Side-chain replacements in a nanobody directed at GrpE

The site on the target, the protein GrpE from Elusimicrobiota, posed a mixed chemical problem. Aliphatic side chains lay among carboxylates, amides and exposed backbone, so a binder had to cover nonpolar surface while supplying partners for the polar groups it buried. All structures and binding effects described here were computational predictions, not measurements.

Target sequence: MKKTMSKKHQHKNGGEEAAQALDEQDLPEVREPEIEVKPADEPTPEKKPDYYDQLVRLSADFDNYRKRTEREKASFLAYGKKEFAQKLLPAYEVLLRQRAELAKEEDKGECSASLKAVKAGLNMVFTELEKAFKAEGIEHMDVLDKPYDPATQEVVAMIPSSEDQDGLVLQEVQMGFTMDGKVLRPARVIVGQHAEG

Starting nanobody sequence: QVQLVESGGGLVQAEGSLRLSCLVSGDTSGINYMGWYRQAPGKQREFVARIYWNGGISYADSVRGRFTISKDNSKKTLYLQMGSLQPEDTAVYYCRLASPGLYWGQGTQVTVSS

Predicted structure:
């Protein structure tokens, strides 16, 4: 087995050359003008795979593994939250449509007391859902009348538009959402396109 | 098939008020949003206010706090209550409806005199 080199750190203590301590002085040959170099000190200098150095290295390796594992755990949790949130968005959209339909029925005339109670209950559901979305950093994208952004949006159609609306999002066919500032689901949009003319 | 007819424009003094109406005829199911836009002479048409299908409301910064958008589903009418009008609000105001299709009204002139 070979071993080779001493590292700087440990100050590698080299093999065959006895460390009369300090022989690494680059002197012309005067071996350590020093000193009666006090002879080696202790009775056991040789078998020193320095166990302290091994412990330090193992401790550092453990810390690195622990840090990596915590990062990986956080990443898995974020992925799982993202996947679950994406599956909830269609149900949320259906609920939004139902709330809008109930508002239309109220405008058409006097609502019964039981219908008003259902509407109030639905609004409470929305209050709790939107609190949970906010707590998880889920936000609806504001895309209308802004330039199309392919990083966060998908175009489902381009339609003729006036010059002042060229390249703008004219309609949101499906709501887009972010989670903690990253795209959770892209908005699906219709974009204006002005032909010369 | 959807048609939009604006009304309520006219001449008003600065600091005055106007209420615009937009009567919607045709199928109002499936509306994505309704809104008001305006075009001043020599300028591009700009967004003013919008109501989304989910009840959300958005305003341009230039009109926030002075204008109020609303709708009455039973009358199929979109409104824009304009207060604290200034000469820079002078424009043709357009109603827009987005559903599966996109529609504009013909516009109504609003002129604010100093």
């Amino acid at each position: 087995m070979k071993k080779t080199m001493s590292k700087k750190h440990q100050h590698k203590n080299g093999g065959e050359e006895a460390a009369q301590a300090l022989d690494e002085q680059d002197l012309p040959e005067v071996r350590e003008p020093e000193i009666e170099v006090k002879p080696a000190d202790e009775p056991t200098p040789e078998k020193k795979p320095d166990y302290y150095d091994q412990l330090v290295r193992l401790s550092a390796d453990f810390d690195n593994y622990r840090k990596r594992t915590e990062r990986e755990k956080a990443s898995f949790l974020a992925y799982g939250k993202k996947e679950f949130a994406q599956k909830l968005l269609p149900a949320y959209e259906v609920l939004l449509r139902q709330r809008a339909e109930l508002a239309k029925e109220e405008d058409k005339g006097e609502c019964s007391a039981s219908l008003k109670a259902v509407k109030a209950g639905l609004n409470m559901v929305f209050t709790e859902l939107e609190k949970a979305f906010k707590a998880e950093g889920i936000e609806h994208m504001d895309v209308l009348d802004k330039p199309y952004d392919p990083a966060t949006q998908e175009v489902v159609a381009m339609i003729p538009s006036s010059e002042d609306q060229d390249g703008l999002v004219l309609q949101e066919v499906q709501m887009g959402f972010t989670m903690d500032g990253k795209v959770l689901r892209p908005a699906r949009v219709i974009v204006g396109q002005h032909a010369e003319g | 098939q959807v048609q939009l007819v604006e009304s309520g424009g006219g001449l008003v003094q600065a600091e005055g008020s106007l209420r615009l109406s937009c009567l919607v005829s045709g199928d109002t199911s499936g509306i994505n949003y309704m809104g008001w836009y305006r075009q001043a002479p020599g300028k591009q048409r700009e967004f003013v206010a919008r109501i989304y299908w989910n009840g959300g409301i958005s305003y341009a910064d230039s009109v926030r706090g002075r204008f109020t958008i609303s709708k009455d589903n039973s009358k199929k009418t979109l409104y824009l209550q304009m207060g604290s009008l200034q000469p820079e609000d002078t424009a043709v105001y357009y109603c827009r409806l987005a559903s599966p299709g996109l529609y504009w009204g013909q516009g109504t002139q609003v002129t604010v005199s100093s």

Residues were numbered sequentially along each chain, without an antibody numbering scheme. In the starting model, binder Y33, R50 and Y52 surrounded target L144, while binder Y37 and R50 engaged the neighboring D145. CDR1 and CDR3 met the target strand residues L170 to E172, and the tip of CDR2 rested on helical L96 and R97. Each design was made from the best one so far, called the parent, and compared with it.

(1) R to S at position 50 (CDR2), with R to N at position 96 (CDR3), seemed to hurt predicted binding greatly. Binder R50 had lain against target L144 and formed a salt bridge with D145, whereas R96 had only grazed target Q165 and L170. The variant could not be placed reliably on the target. Serine has neither the reach nor the charge of arginine, which made position 50 the likelier cause.

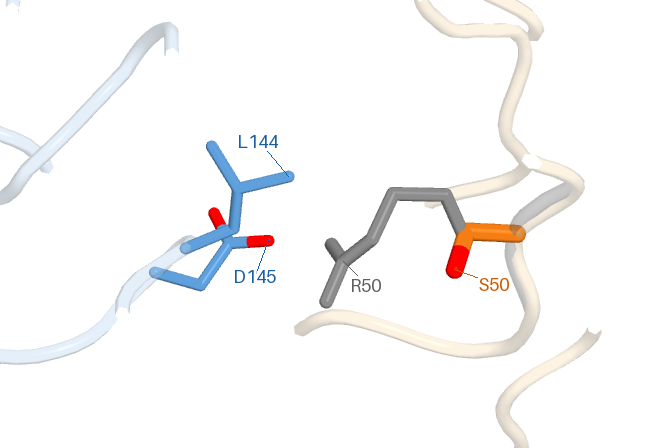
R to S at position 50, overlaid on the parent's pose near target L144 and D145, with the old side chain gray, the new one orange and target residues blue. These views use one predicted model apiece and draw its polar contacts as dashes; the description keeps to bonds found in a majority of the models.

(2) Y to P at position 33 (CDR1), with L to Y at position 102 (CDR3), produced much weaker predicted binding. Binder Y33 had covered target L144 and hydrogen-bonded to the backbone of L170, and L102 had rested on target I159 and L170. No dependable model of the complex emerged. Proline offers neither an aromatic ring nor a hydrogen-bond donor, and the new tyrosine may have fitted the aliphatic patch poorly.

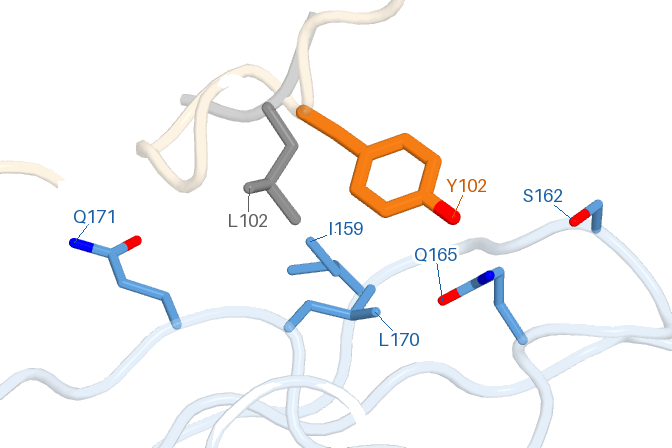
L to Y at position 102, with target I159, S162, Q165, L170 and Q171.

(3) With Y to A at position 33 and G to N at position 101 (CDR3), predicted affinity fell sharply. The binding geometry became uncertain. Binder G101 had made no lasting contact, so suspicion fell mainly on position 33, where a methyl group could hardly span target L144 and the L170 backbone.

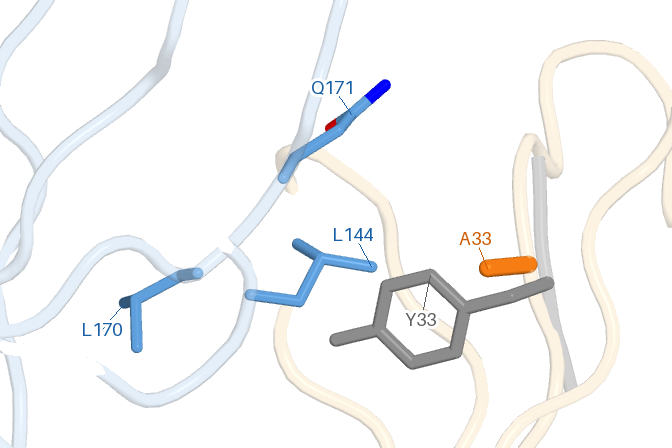
Y to A at position 33, with target L144, L170 and Q171.

(4) The variant with N to Y at position 54 (CDR2) and S to N at position 99 (CDR3) had a far higher predicted affinity than the parent. Binder N54 had touched only target L96. Tyrosine kept that contact, extended over target H140 and M175, and hydrogen-bonded to H140. Position 99 bonded to target Q171 through its backbone both before and after. The gain therefore probably came from a larger ring covering nonpolar surface while finding a polar partner, although neither replacement was tested alone. Both were carried forward in the new parent.

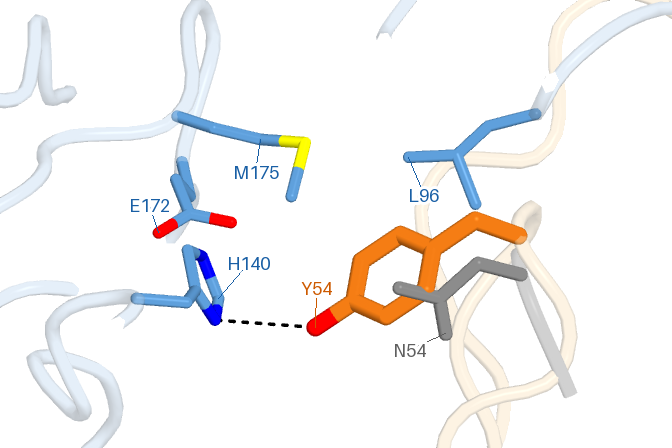
N to Y at position 54, with target L96, H140, E172 and M175.

(5) Y to S at position 33, with Y to D at position 52 (CDR2), appeared very damaging to predicted binding. Both tyrosines had pressed against target L144, but S33 made no stable contact and D52 merely brushed it. The backbone bond from binder N99 to target Q171 also disappeared. New interactions, including a salt bridge from binder R96 to target D145, apparently could not compensate for uncovering the leucine.

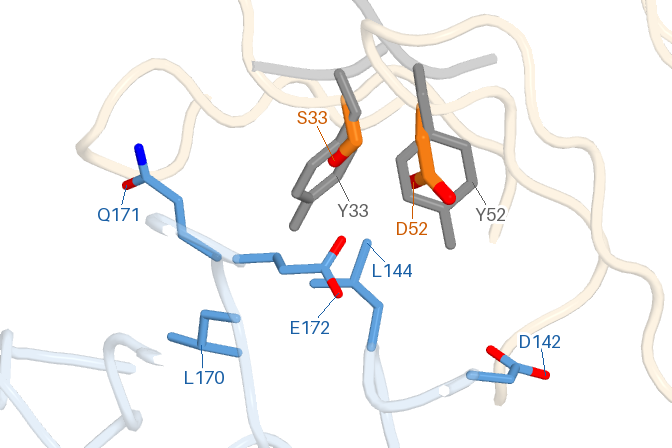
Y to S at position 33 and Y to D at position 52, with target D142, L144, L170, Q171 and E172.

(6) N to R at position 32 (CDR1), with Y to R at position 54, gave much weaker computed binding. Binder N32 had hydrogen-bonded to the backbone of target E172, and Y54 had lain across target L96, H140 and M175. The model no longer settled on a trustworthy arrangement. Long, charged side chains plausibly suited neither a short-range backbone bond nor a largely nonpolar patch.

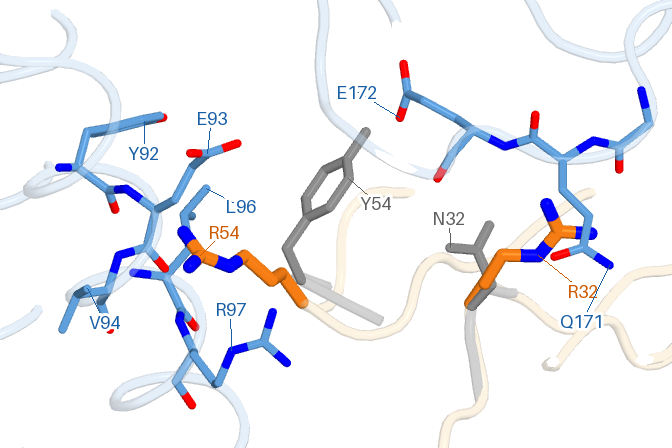
N to R at position 32 and Y to R at position 54, overlaid on the parent's pose near target E93, L96, R97, Q171 and E172.

(7) With R to T at position 96 and N to Q at position 99, modelled affinity dropped steeply. In this parent, binder R96 hydrogen-bonded to target Q165, which the shorter threonine did not reach. Q99 retained the backbone bond to target Q171, but binder L102 lost contact with target I159 and Q171. This suggested that the replacements had disturbed the seating of CDR3 more widely.

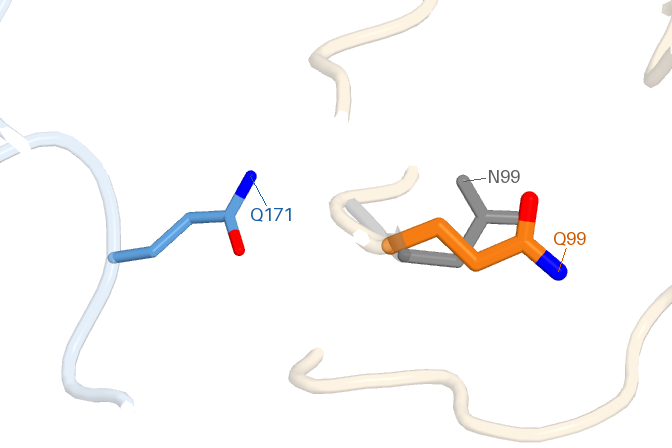
N to Q at position 99, with target Q171.

(8) The design carrying N to D at position 99 and G to D at position 101 had a far lower predicted affinity than its parent. Binder N99 had bonded to target Q171 through its backbone, and G101 had just touched the same residue. No reliable complex was obtained. Closely spaced carboxylates may have been costly to bring against an already acidic region of the target.

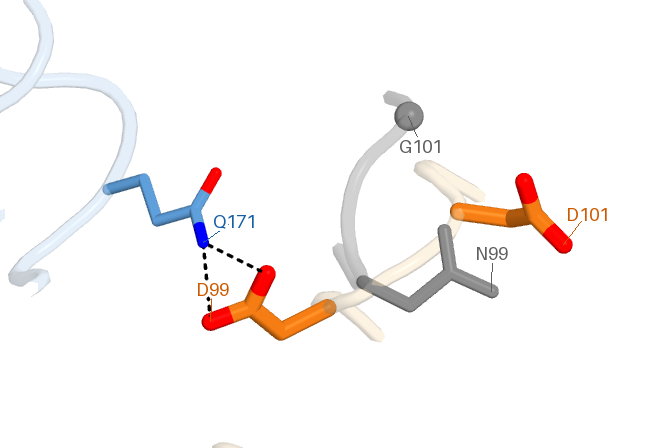
N to D at position 99 and G to D at position 101, with target Q171.

(9) N to Y at position 32, with Y to A at position 54, seemed to impair predicted binding severely. The binder's position on the target was left unresolved. Alanine could not reproduce the contacts of Y54 with target H140 and M175, and a bulky ring at position 32 may have disrupted the bond to the target's E172 backbone.

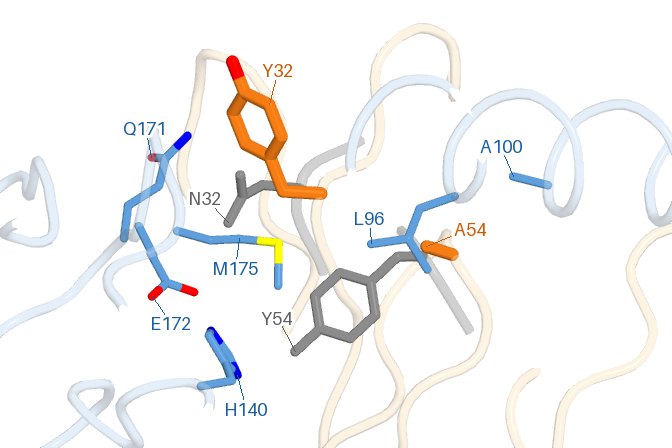
N to Y at position 32 and Y to A at position 54, with target L96, H140, Q171, E172 and M175.

(10) Y to M at position 33, with S to N at position 58 (CDR2), resulted in much weaker predicted binding. Methionine only skimmed target L144 and lacked the bond to the L170 backbone. Binder N58 hydrogen-bonded to target D142, which serine had scarcely reached, but the bond from binder R96 to target Q165 was lost, and binder D72 came near the like-charged target D107. Hydrophobicity alone appeared insufficient at position 33.

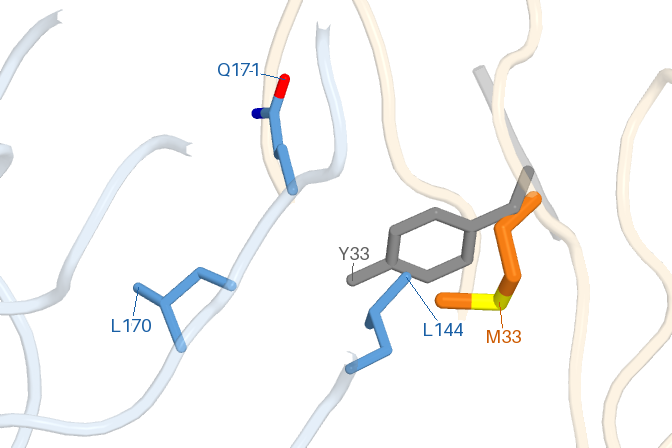
Y to M at position 33, with target L144, L170 and Q171.

(11) With Y to F at position 33 and L to Y at position 102, predicted affinity fell, though moderately. Phenylalanine still covered target L144 but, having no hydroxyl, did not bond to the L170 backbone. Binder Y102 gave up the leucine's contacts with target I159, L170 and Q171 for a hydrogen bond to Q165, while binder R96 switched from Q165 to a salt bridge with target D145. The retained ring at position 33 may have limited the loss.

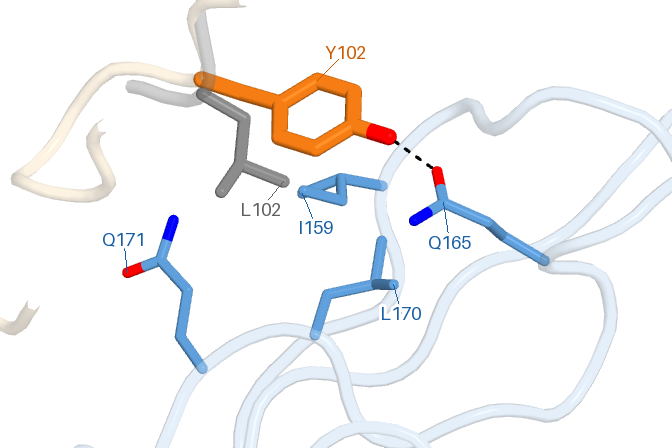
L to Y at position 102, with target I159, Q165, L170 and Q171.

(12) After G to R at position 101 and L to G at position 102, computed affinity was far below that of the parent. The variant found no convincing placement. Glycine removed the side chain that had covered target I159 and L170, and arginine may have crowded the loop beside target Q171.

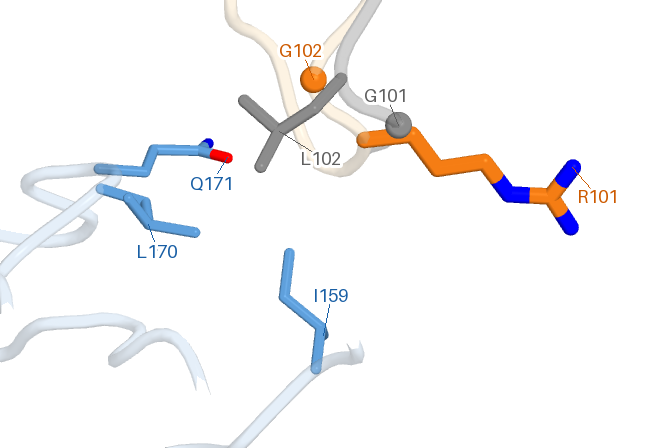
G to R at position 101 and L to G at position 102, with target I159, L170 and Q171.

(13) S to K at position 58, with G to N at position 101, seemed to help predicted binding. Where serine had hardly met target D142, lysine lay against it and formed a salt bridge, despite the nearby positive charge of target K146. Binder N101 lost the glycine's marginal contact with target Q171 and made no persistent one of its own. The salt bridge was thus the more plausible source of the gain. This design became the parent, with both replacements retained.

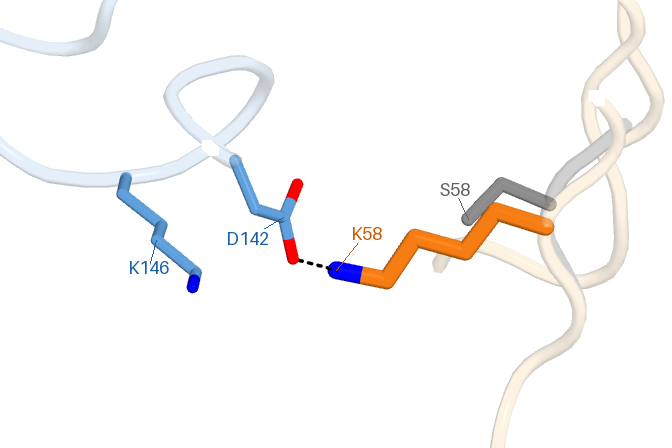
S to K at position 58, with target D142 and K146.

(14) Y to R at position 33, with R to K at position 96, produced far weaker modelled binding. No credible binding geometry was found. Arginine at position 33 would have put a charge where a ring had covered target L144, and lysine may not have preserved the bond from binder R96 to target Q165.

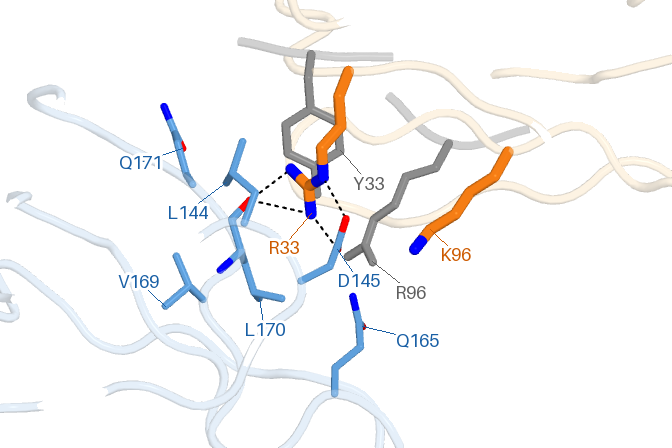
Y to R at position 33 and R to K at position 96, with target L144, D145, Q165, L170 and Q171.

(15) With Y to W at position 33 and Y to R at position 52, predicted affinity declined steeply. Tryptophan preserved the contact with target L144 and the bond to the L170 backbone. Arginine also stayed against L144 and added a salt bridge to target E172. The only recorded loss was the backbone bond from binder N99 to target Q171, so the contacts did not readily explain so large a decline.

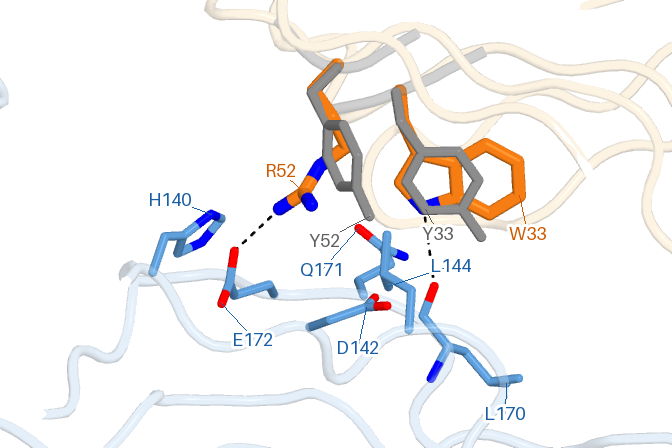
Y to W at position 33 and Y to R at position 52, with target D142, L144, L170, Q171 and E172.

(16) The variant with P to G at position 100 (CDR3) and L to F at position 102 had a higher predicted affinity than the parent. Binder P100 had only brushed target Q171, whereas G100 bonded to it through the backbone, taking over that role from N99. Phenylalanine kept the contacts with target I159 and L170 and also reached Q171 and I190. A backbone bond from binder Y54 to target R99 was lost. Glycine's flexibility and free amide hydrogen, the broader nonpolar surface of phenylalanine, or both could have accounted for the gain. Both replacements passed into the new parent.

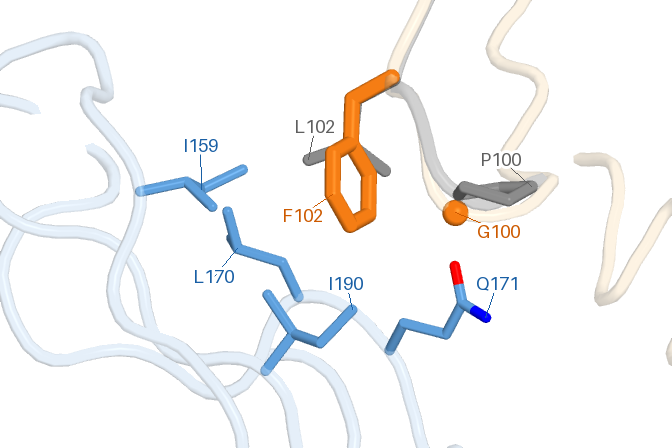
P to G at position 100 and L to F at position 102, with target I159, L170, Q171 and I190.

(17) Y to F at position 33, with W to R at position 53 (CDR2), appeared to hurt predicted binding badly. Binder Y33 had contacted target L144, L170 and Q171 and bonded to the L170 backbone, and W53 had rested on target L96 and R97. The complex could not be modelled with confidence. Because F33 had accompanied a milder loss in design 11, albeit in another parent, exchanging the indole for a positive charge beside target R97 probably contributed.

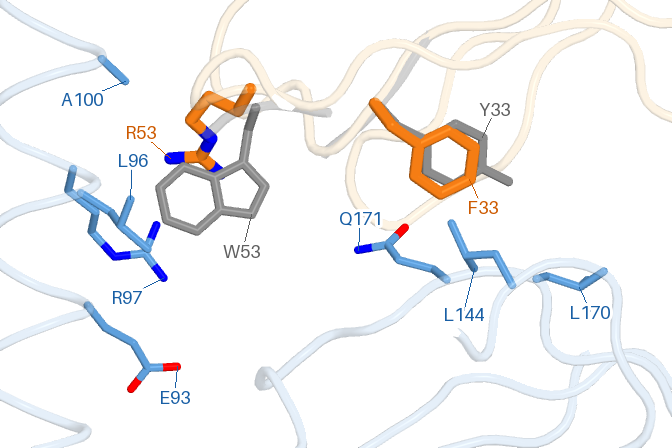
Y to F at position 33 and W to R at position 53, overlaid on the parent's pose near target L96, R97, L144, L170 and Q171.

Design 16 was the best overall, with a confidently modelled interface and much stronger predicted binding than the starting nanobody. It differed from the start by Y54, K58, N99, G100, N101 and F102.

Final nanobody sequence: QVQLVESGGGLVQAEGSLRLSCLVSGDTSGINYMGWYRQAPGKQREFVARIYWYGGIKYADSVRGRFTISKDNSKKTLYLQMGSLQPEDTAVYYCRLANGNFYWGQGTQVTVSS

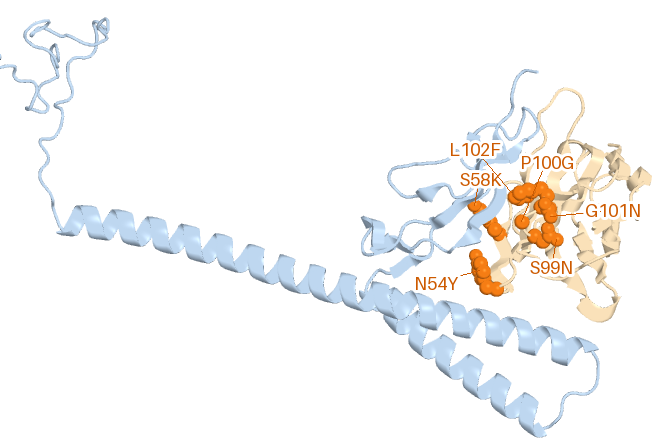
The final complex, with the target pale blue, the binder pale orange and the side chains that differ from the start shown as orange spheres.

The predictions favored aromatic cover for the target's nonpolar patches: binder Y33 and Y52 at L144, W53 at L96 and R97, Y54 at L96, H140 and M175, and F102 at I159, L170 and I190. Position 33 appeared to need a tyrosine-sized ring with a hydrogen-bond donor for the L170 backbone, since every design that altered it fared worse. Position 102 appeared to prefer a sizeable, wholly nonpolar side chain.

Around these patches, the models favored positive charges facing target carboxylates, with binder R50 (assisted by Y37) at D145, K58 at D142 and framework R45 at D164. They also favored compact hydrogen-bonding groups along the target strand, namely the N32 amide at the E172 backbone and the G100 backbone at Q171, together with retention of binder R96.

The predictions disfavored shrinking the interface aromatics, exchanging them for charged residues even when a salt bridge resulted, and adding carboxylates to CDR3. Because replacements were always made in pairs, these preferences for individual positions remained inferences.